# A nanobody against an Arthrobacter DUF6966 protein

A tyrosine stands on a helix of this Arthrobacter DUF6966 domain-containing protein, with an arginine beside it and a glycine-bearing loop nearby. What should a nanobody set against such a surface?

Target sequence, possibly one domain of the protein: MTSRMAQRAADLAMLLGRYGYESEERYFKSVRASLARAEGDPDALKDVSRSILSAYRGMGSLNDLVIMADGQVDMSANDELTLLLRQLRTTAIELATGGPLR

Starting nanobody: QVQLVETGGGLVQAGGSLRLSCATSGFTSSAFMMGWYRQAPGKERELVASIFNIGFIEYADSVKGRFTISRDNAKNTISLEMNSLKPDDTAVYYCNIKFFGGGGSENWGQGTQVTVSS

In silico complex, binder last:
Amino acid sequence: MTSRMAQRAADLAMLLGRYGYESEERYFKSVRASLARAEGDPDALKDVSRSILSAYRGMGSLNDLVIMADGQVDMSANDELTLLLRQLRTTAIELATGGPLR
Amino acid sequence: QVQLVETGGGLVQAGGSLRLSCATSGFTSSAFMMGWYRQAPGKERELVASIFNIGFIEYADSVKGRFTISRDNAKNTISLEMNSLKPDDTAVYYCNIKFFGGGGSENWGQGTQVTVSS
């Protein structure tokens, strides 16, 4: 089941769109679309989840994303971003492995 | 630093085909989006086609069914196959790569001219 993962992607798209991060907004909308296309296909869902997890690694990854407003770091937006990204990663791990890691 | 080099442009008659290629150098493995843009004289640069790292592809309505974007990660290239070309497709075509963390919008190549004669 992917509804929690899709909701976190939707929340991320809305947050990033609010702050003018249009390409990043489109990325998370594409995550939602890919999950919808894979609905009912467990192997496809695991593939999408693994692709999302790869976005957390390396330079230029999701870990490097920072929301700026008026040339400065927006602390509350970044607190929300960090929480949503952590929640998305957790759901992707659960879907890719069939459950929480031990 | 990422460097981008577009090739494959030229002059072609309406109805013809071209294949654009974008050679990328530098670190590109974490790019979340790779895309082709175009800019006609006196107009703003517009997105033509994009491919996201999760495999999702989008096209501008004006090119759907005629253009195909693809990537070859082993060769660090992004391609745009353009079929059924129209005079309205005349523009300078640019590839672009986007990273989370703000590096993507500054990674433009010099572009390649596509001219479609009627």

That tyrosine is the target's Tyr27. Numbering is sequential along each chain, not an antibody scheme. All structures and outcomes here are computed, with no measured affinity behind them. Every mutation is in the nanobody, and each trial is compared with the parent, the best design so far.

## CDR1 and CDR2 at the helices

What happens with histidine in place of both Phe32 in CDR1 and Ile54 in CDR2, and tryptophan in place of Asn53? The variant scores far below the parent, with no reliable pose. Phe32 had rested on the target's Ser23, Glu24 and Tyr27, and Ile54 on its Tyr27, Ser30, Val31 and Ser51, while Asn53 only grazed the surface. Polar histidines may replace that packing poorly.

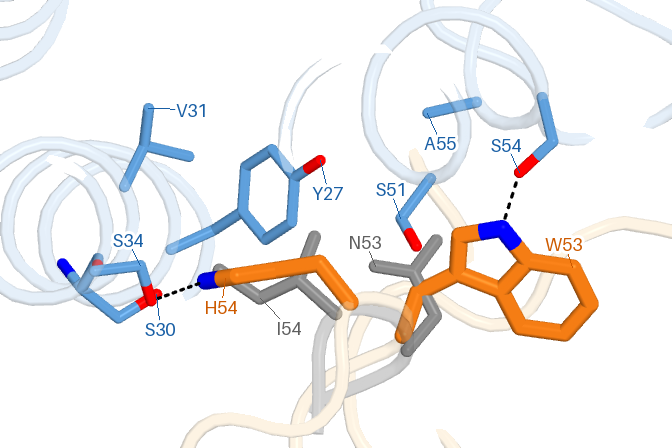
His54 and Trp53 near target Tyr27, Val31 and Ala55, with old side chains gray, new ones orange and target residues blue. Only one of the repeated predictions is pictured each time, with dashes for its possible hydrogen bonds; the text counts only contacts that most of the models share.

How about histidine in place of Phe32 with leucine in place of Phe52? The modelled interaction gets far weaker, and its geometry is uncertain. Phe52 had covered the target's Arg26, Tyr27 and Ser30, so both mutations alter rings that meet its tyrosine.

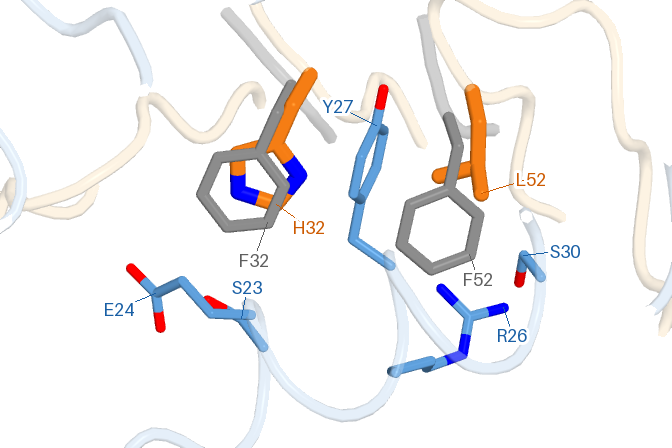
His32 and Leu52 with target Ser23, Glu24, Arg26 and Tyr27.

Suppose leucine in place of Phe52 comes with tyrosine in place of Phe56, also in CDR2? This scores far below the parent. Leu52 reaches only the target's Tyr27, and Tyr56 keeps its Ser30 and Arg37 but loses Ala33. The nanobody's Ser50 stops hydrogen-bonding to target Arg26, although its Met33 now packs there. Leucine seems too small to span the patch.

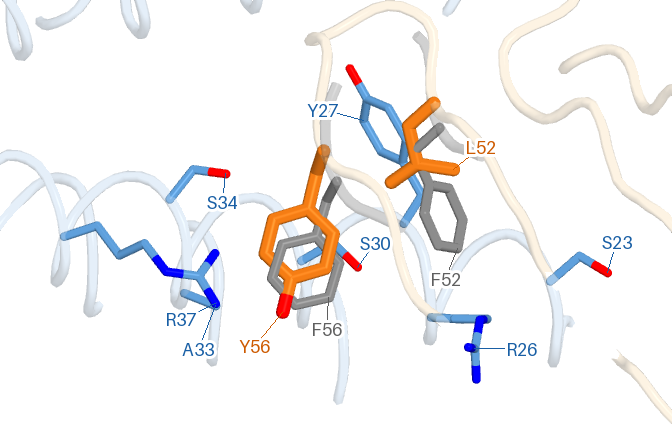
Tyr56 and Leu52 with target Tyr27, Ser30, Ala33 and Arg37.

## Across the CDRs, from helix to loop

What of valine in place of Phe32, tryptophan in place of Ser50 and glutamine in place of Phe100 in CDR3? The modelled interaction is much weaker, and no dependable pose emerges. Phe100 had nestled among the target's Glu24, Tyr27, Ser61, Leu62 and Leu65, its backbone hydrogen-bonded to Gly60. Glutamine probably suits those leucines poorly, though any of the mutations could be responsible.

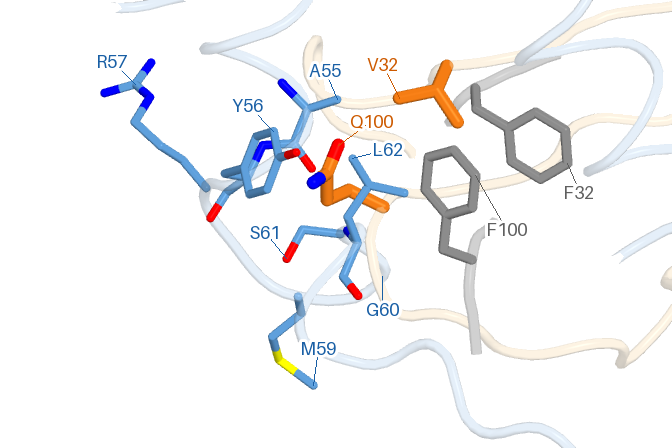
Gln100 and Val32, laid onto the parent's pose, near target Met59, Gly60 and Leu62.

And valine in place of Ile54, with arginine in place of Glu58 in CDR2? The design scores far below the parent and cannot be placed with confidence. Glu58 had formed a salt bridge with the target's Arg26, so charge repulsion is a plausible cause.

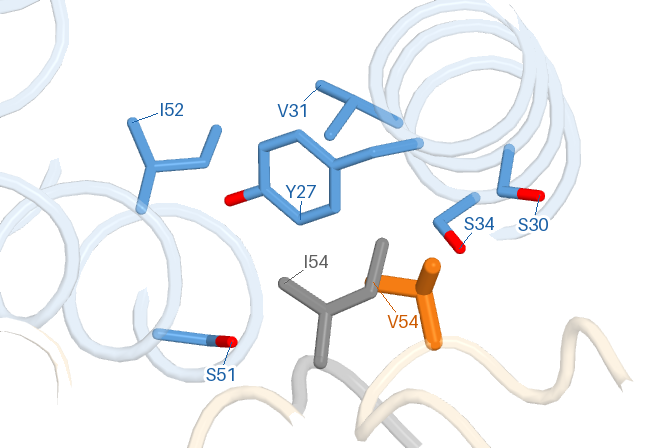
Val54 with target Tyr27, Ser30, Val31 and Ser51.

How do valine in place of Phe32 and leucine in place of Phe100 fare? The modelled interaction gets far weaker, leaving the pose unresolved. Both replacements are hydrophobic, which suggests that size or ring shape also matters beside the target's Tyr27.

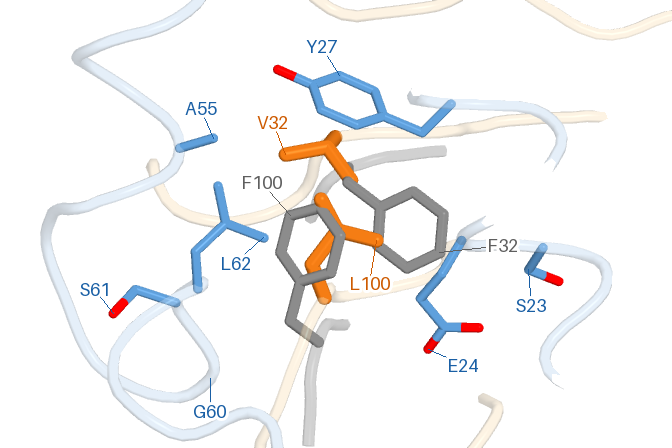
Leu100 and Val32 with target Glu24, Tyr27 and Leu62.

What follows from asparagine in place of both Ser30 in CDR1 and Ser50, leucine in place of Phe52, and tryptophan in place of Phe100? The variant scores below the parent. The serines' hydrogen bonds to the target's Met59 backbone and Arg26 vanish, and Leu52 again meets only Tyr27. Trp100 adds packing on target Phe28 and Gly60 but loses the backbone hydrogen bond, while the nanobody's Phe99 leaves Gly60. A larger ring evidently does not offset these losses.

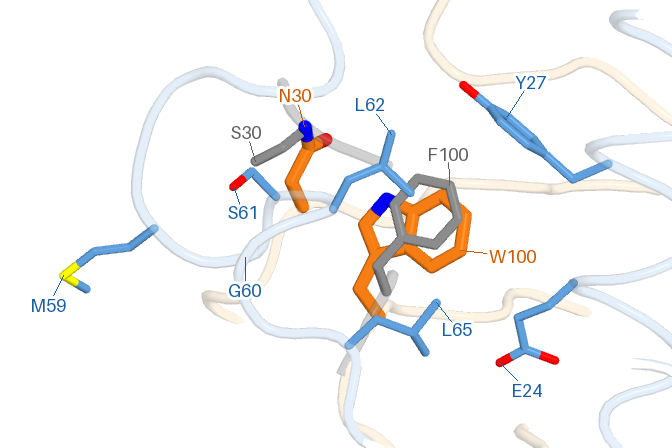
Trp100 and Asn30 with target Tyr27, Met59, Gly60 and Leu62.

What if asparagine goes in place of both Ser30 and Ile54? The design scores above the parent and takes over that role. Asn30 keeps the hydrogen bond to the target's Met59 backbone and also packs against that residue. Asn54 trades isoleucine's packing for a hydrogen bond to target Ser30, from which Phe52 withdraws. An amide may suit this serine-rich surface, but neither mutation is tested alone.

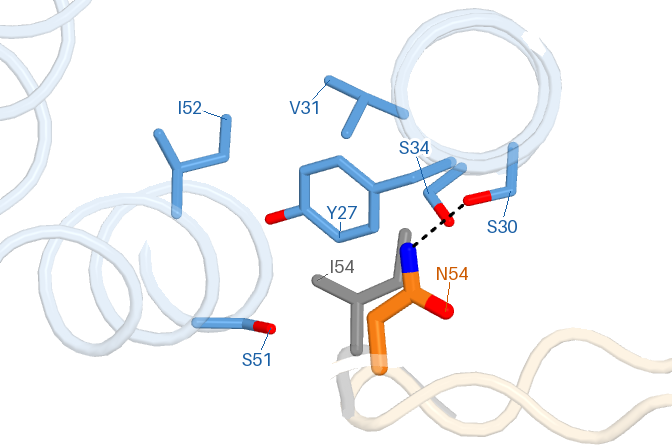
Asn54 with target Tyr27, Ser30, Val31 and Ser51.

## CDR2, CDR3 and the edges of the site

Where do lysine in place of Ser50, histidine in place of Phe52 and aspartate in place of Asn53 lead? The modelled interaction becomes far weaker, with no trustworthy pose. Lysine puts a positive charge where serine had hydrogen-bonded to the target's Arg26, and histidine may cover that arginine and Tyr27 less well.

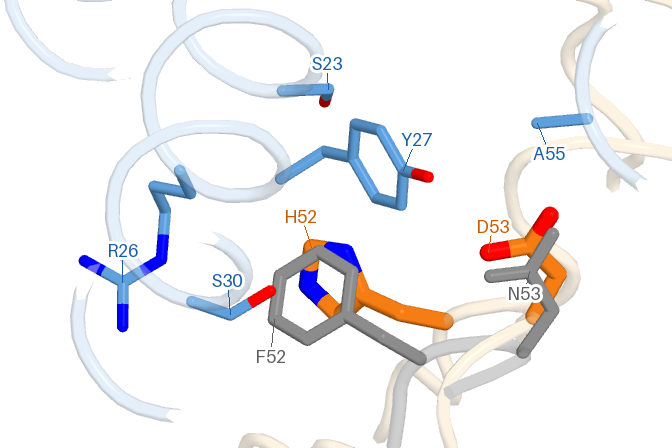
His52 and Asp53 with target Arg26, Tyr27 and Ala55.

What about serine in place of Phe32, glutamine in place of Ser50, leucine in place of Phe99 and asparagine in place of Gly101? This scores far below the parent, and its placement is doubtful. The rings that met the target's Tyr27 and Gly60 from these positions are gone, and Gly101, which skimmed its Asp64 and Leu65, may have supplied useful flexibility.

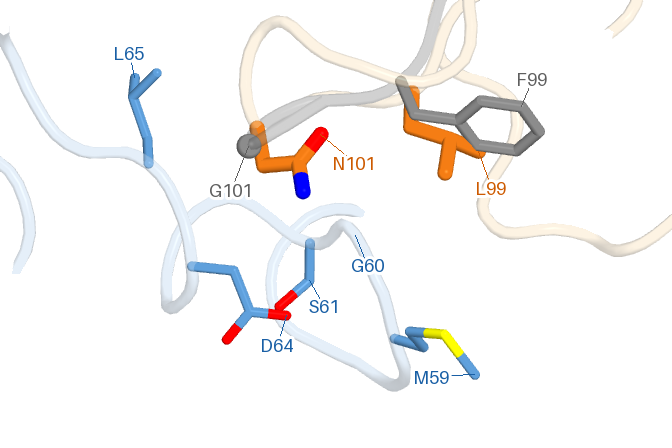
Asn101 and Leu99 with target Gly60, Asp64 and Leu65.

And glycine in place of Ser29, aspartate in place of Asn53, isoleucine in place of Phe56 and arginine in place of Gly103? The modelled interaction gets stronger, making this the parent. Ile56 extends from the target's Ser30 and Ala33 to its Ser34 and Arg37, suggesting a good fit along the helix. Arg103 in CDR3 packs on target Met59, which Asn30 releases, while Gly29 and Asp53 make only glancing contact. The nanobody's Leu47, Phe52 and Phe100 gain packing on target Arg26, Ser30 and Gly60, respectively.

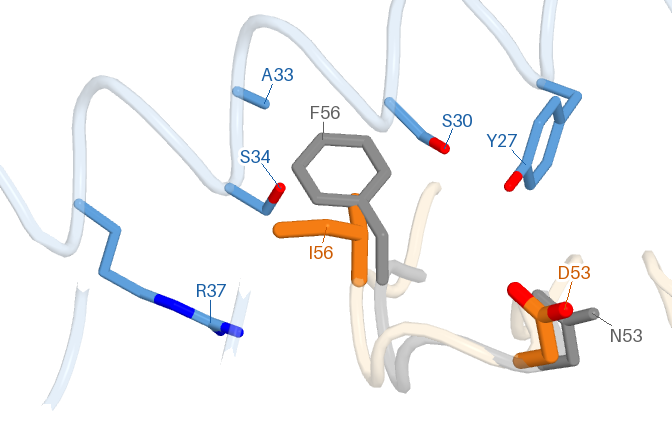
Ile56 and Asp53 with target Tyr27, Ser30, Ala33, Ser34 and Arg37.

What comes of isoleucine in place of Met33, threonine in place of Ile56 and serine in place of Arg103? The result scores below the parent. Position 33 loses the target's Ser23, Thr56 holds only its Ser30, and Ser103 makes no lasting contact. Ser50 regains its hydrogen bond to target Arg26, but the packing just gained by Leu47, Phe52 and Phe100 disappears. Shorter side chains apparently cover too little.

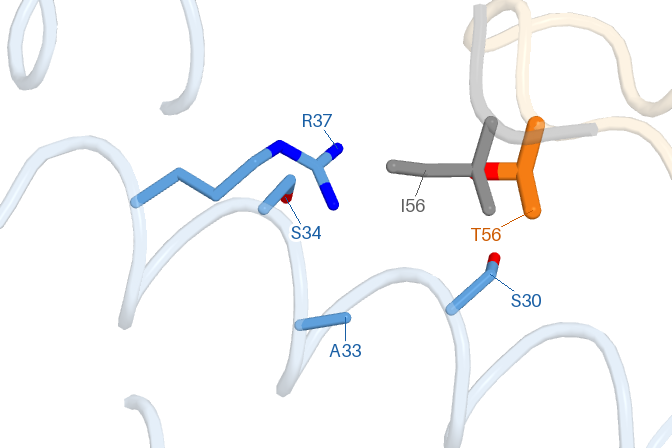
Thr56 with target Ser30, Ala33, Ser34 and Arg37.

How does the target take tyrosine in place of Phe52 and aspartate in place of Ile56? The modelled interaction gets far weaker. Yet Tyr52 keeps the same partners, while Asp56 hydrogen-bonds to target Ser30 and Ser34 and forms a salt bridge with Arg37. The contacts do not readily explain this, though stripping water from new polar groups may cost more than their bonds repay.

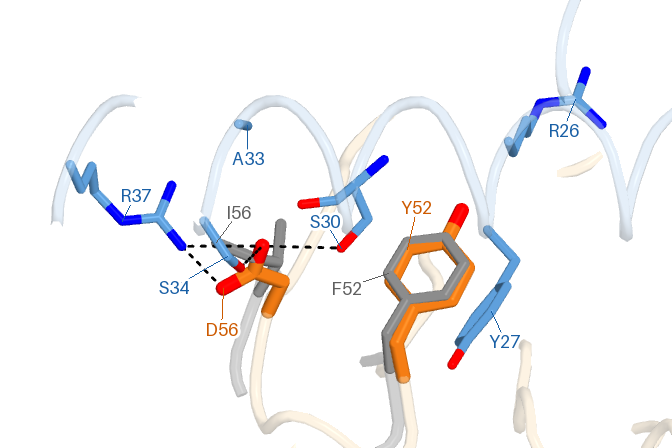
Asp56 and Tyr52 with target Tyr27, Ser30, Ser34 and Arg37.

What happens with arginine in place of Phe52, serine in place of Asp53 and leucine in place of Phe100? The variant scores far below the parent, without a convincing pose. Two rings leave the target's Tyr27, and Arg52 may also repel its Arg26.

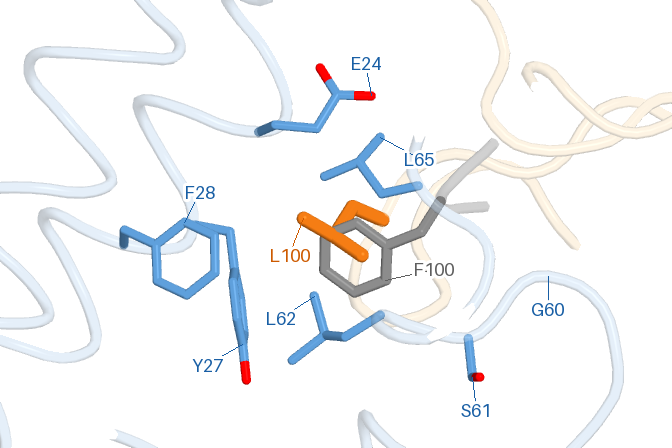
Leu100 with target Tyr27, Gly60, Leu62 and Leu65.

## CDR1 and its neighbors

What of isoleucine in place of Ala31, arginine in place of Met34 and, in CDR3, asparagine in place of Lys98? This scores above the parent and is carried forward. Asn98 hydrogen-bonds to the target's Ser23, where lysine merely packed, and Asn30 again hydrogen-bonds to the target's Met59 backbone. A short amide plausibly suits the serine. Positions 31 and 34 make no steady contact before or after, but could act indirectly.

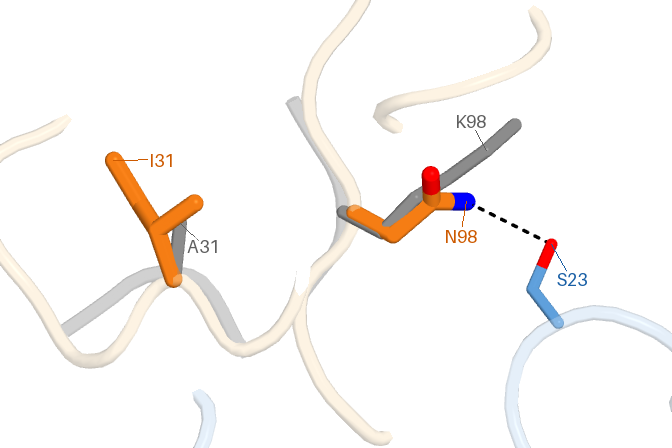
Asn98 and Ile31, with target Ser23.

And leucine in place of Phe32, with valine in place of Ile56? The modelled interaction is far weaker. Leu32 retains phenylalanine's partners, but Val56 keeps only the target's Ser30, as threonine did. Phe99 and Phe100 also lose packing on target Gly60, and Phe100 on Glu24, so smaller side chains may unsettle the wider fit.

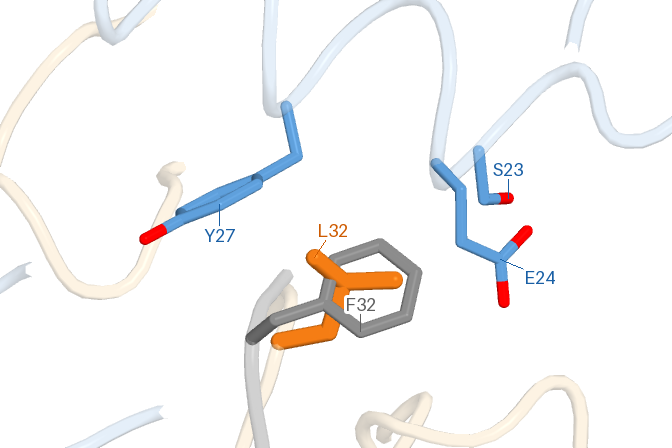
Leu32 with target Ser23, Glu24 and Tyr27.

What about serine in place of Phe32, tryptophan in place of Phe100 and asparagine in place of Gly101? The design scores far below the parent, with no credible pose. Trp100 appeared earlier in an interpretable complex, so suspicion falls more on losing Phe32's cover of the target's Tyr27, or on stiffening CDR3.

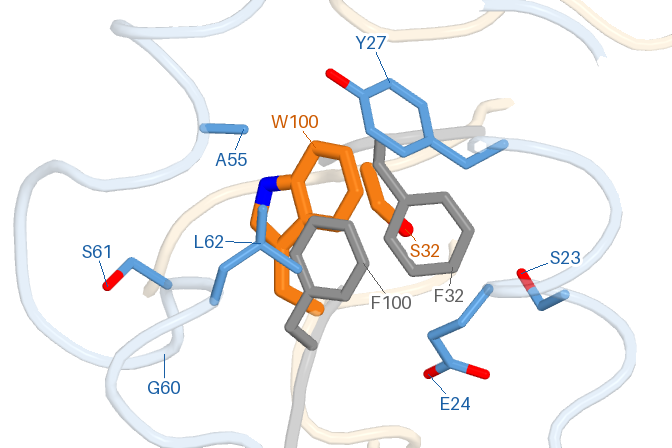
Trp100 and Ser32 with target Glu24, Tyr27, Gly60 and Leu62.

## What this target wants

The best design is the parent that gained Ile31, Arg34 and Asn98. It also carries Gly29, Asn30, Asp53, Asn54, Ile56 and Arg103, and scores far above the start, with a confidently predicted interface.

Final nanobody: QVQLVETGGGLVQAGGSLRLSCATSGFTGNIFMRGWYRQAPGKERELVASIFDNGIIEYADSVKGRFTISRDNAKNTISLEMNSLKPDDTAVYYCNINFFGGRGSENWGQGTQVTVSS

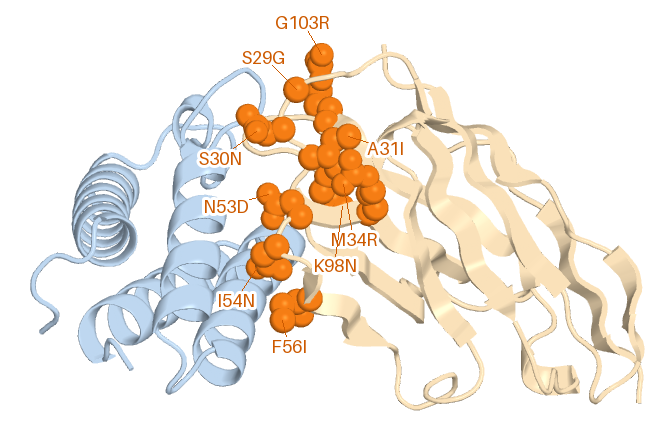
The final complex, with the target pale blue, the nanobody pale orange and mutated side chains as orange spheres.

The predictions favor phenylalanines at nanobody positions 32, 52 and 100 around the target's Tyr27, with Phe100 also reaching its Leu62 and Leu65 and joining Phe99 at Gly60. Every variant replacing one of these rings scores lower, although always alongside other mutations.

Around this core, they favor isoleucine at nanobody position 56, lying along the helix from target Ser30 to Arg37, and asparagines at positions 30, 54 and 98, hydrogen-bonding to the target's Arg57 and Met59 backbone, Ser30 and Ser23, respectively. They argue against shrinking the rings, putting a short or charged side chain at position 56, or bringing positive charge near the target's Arg26.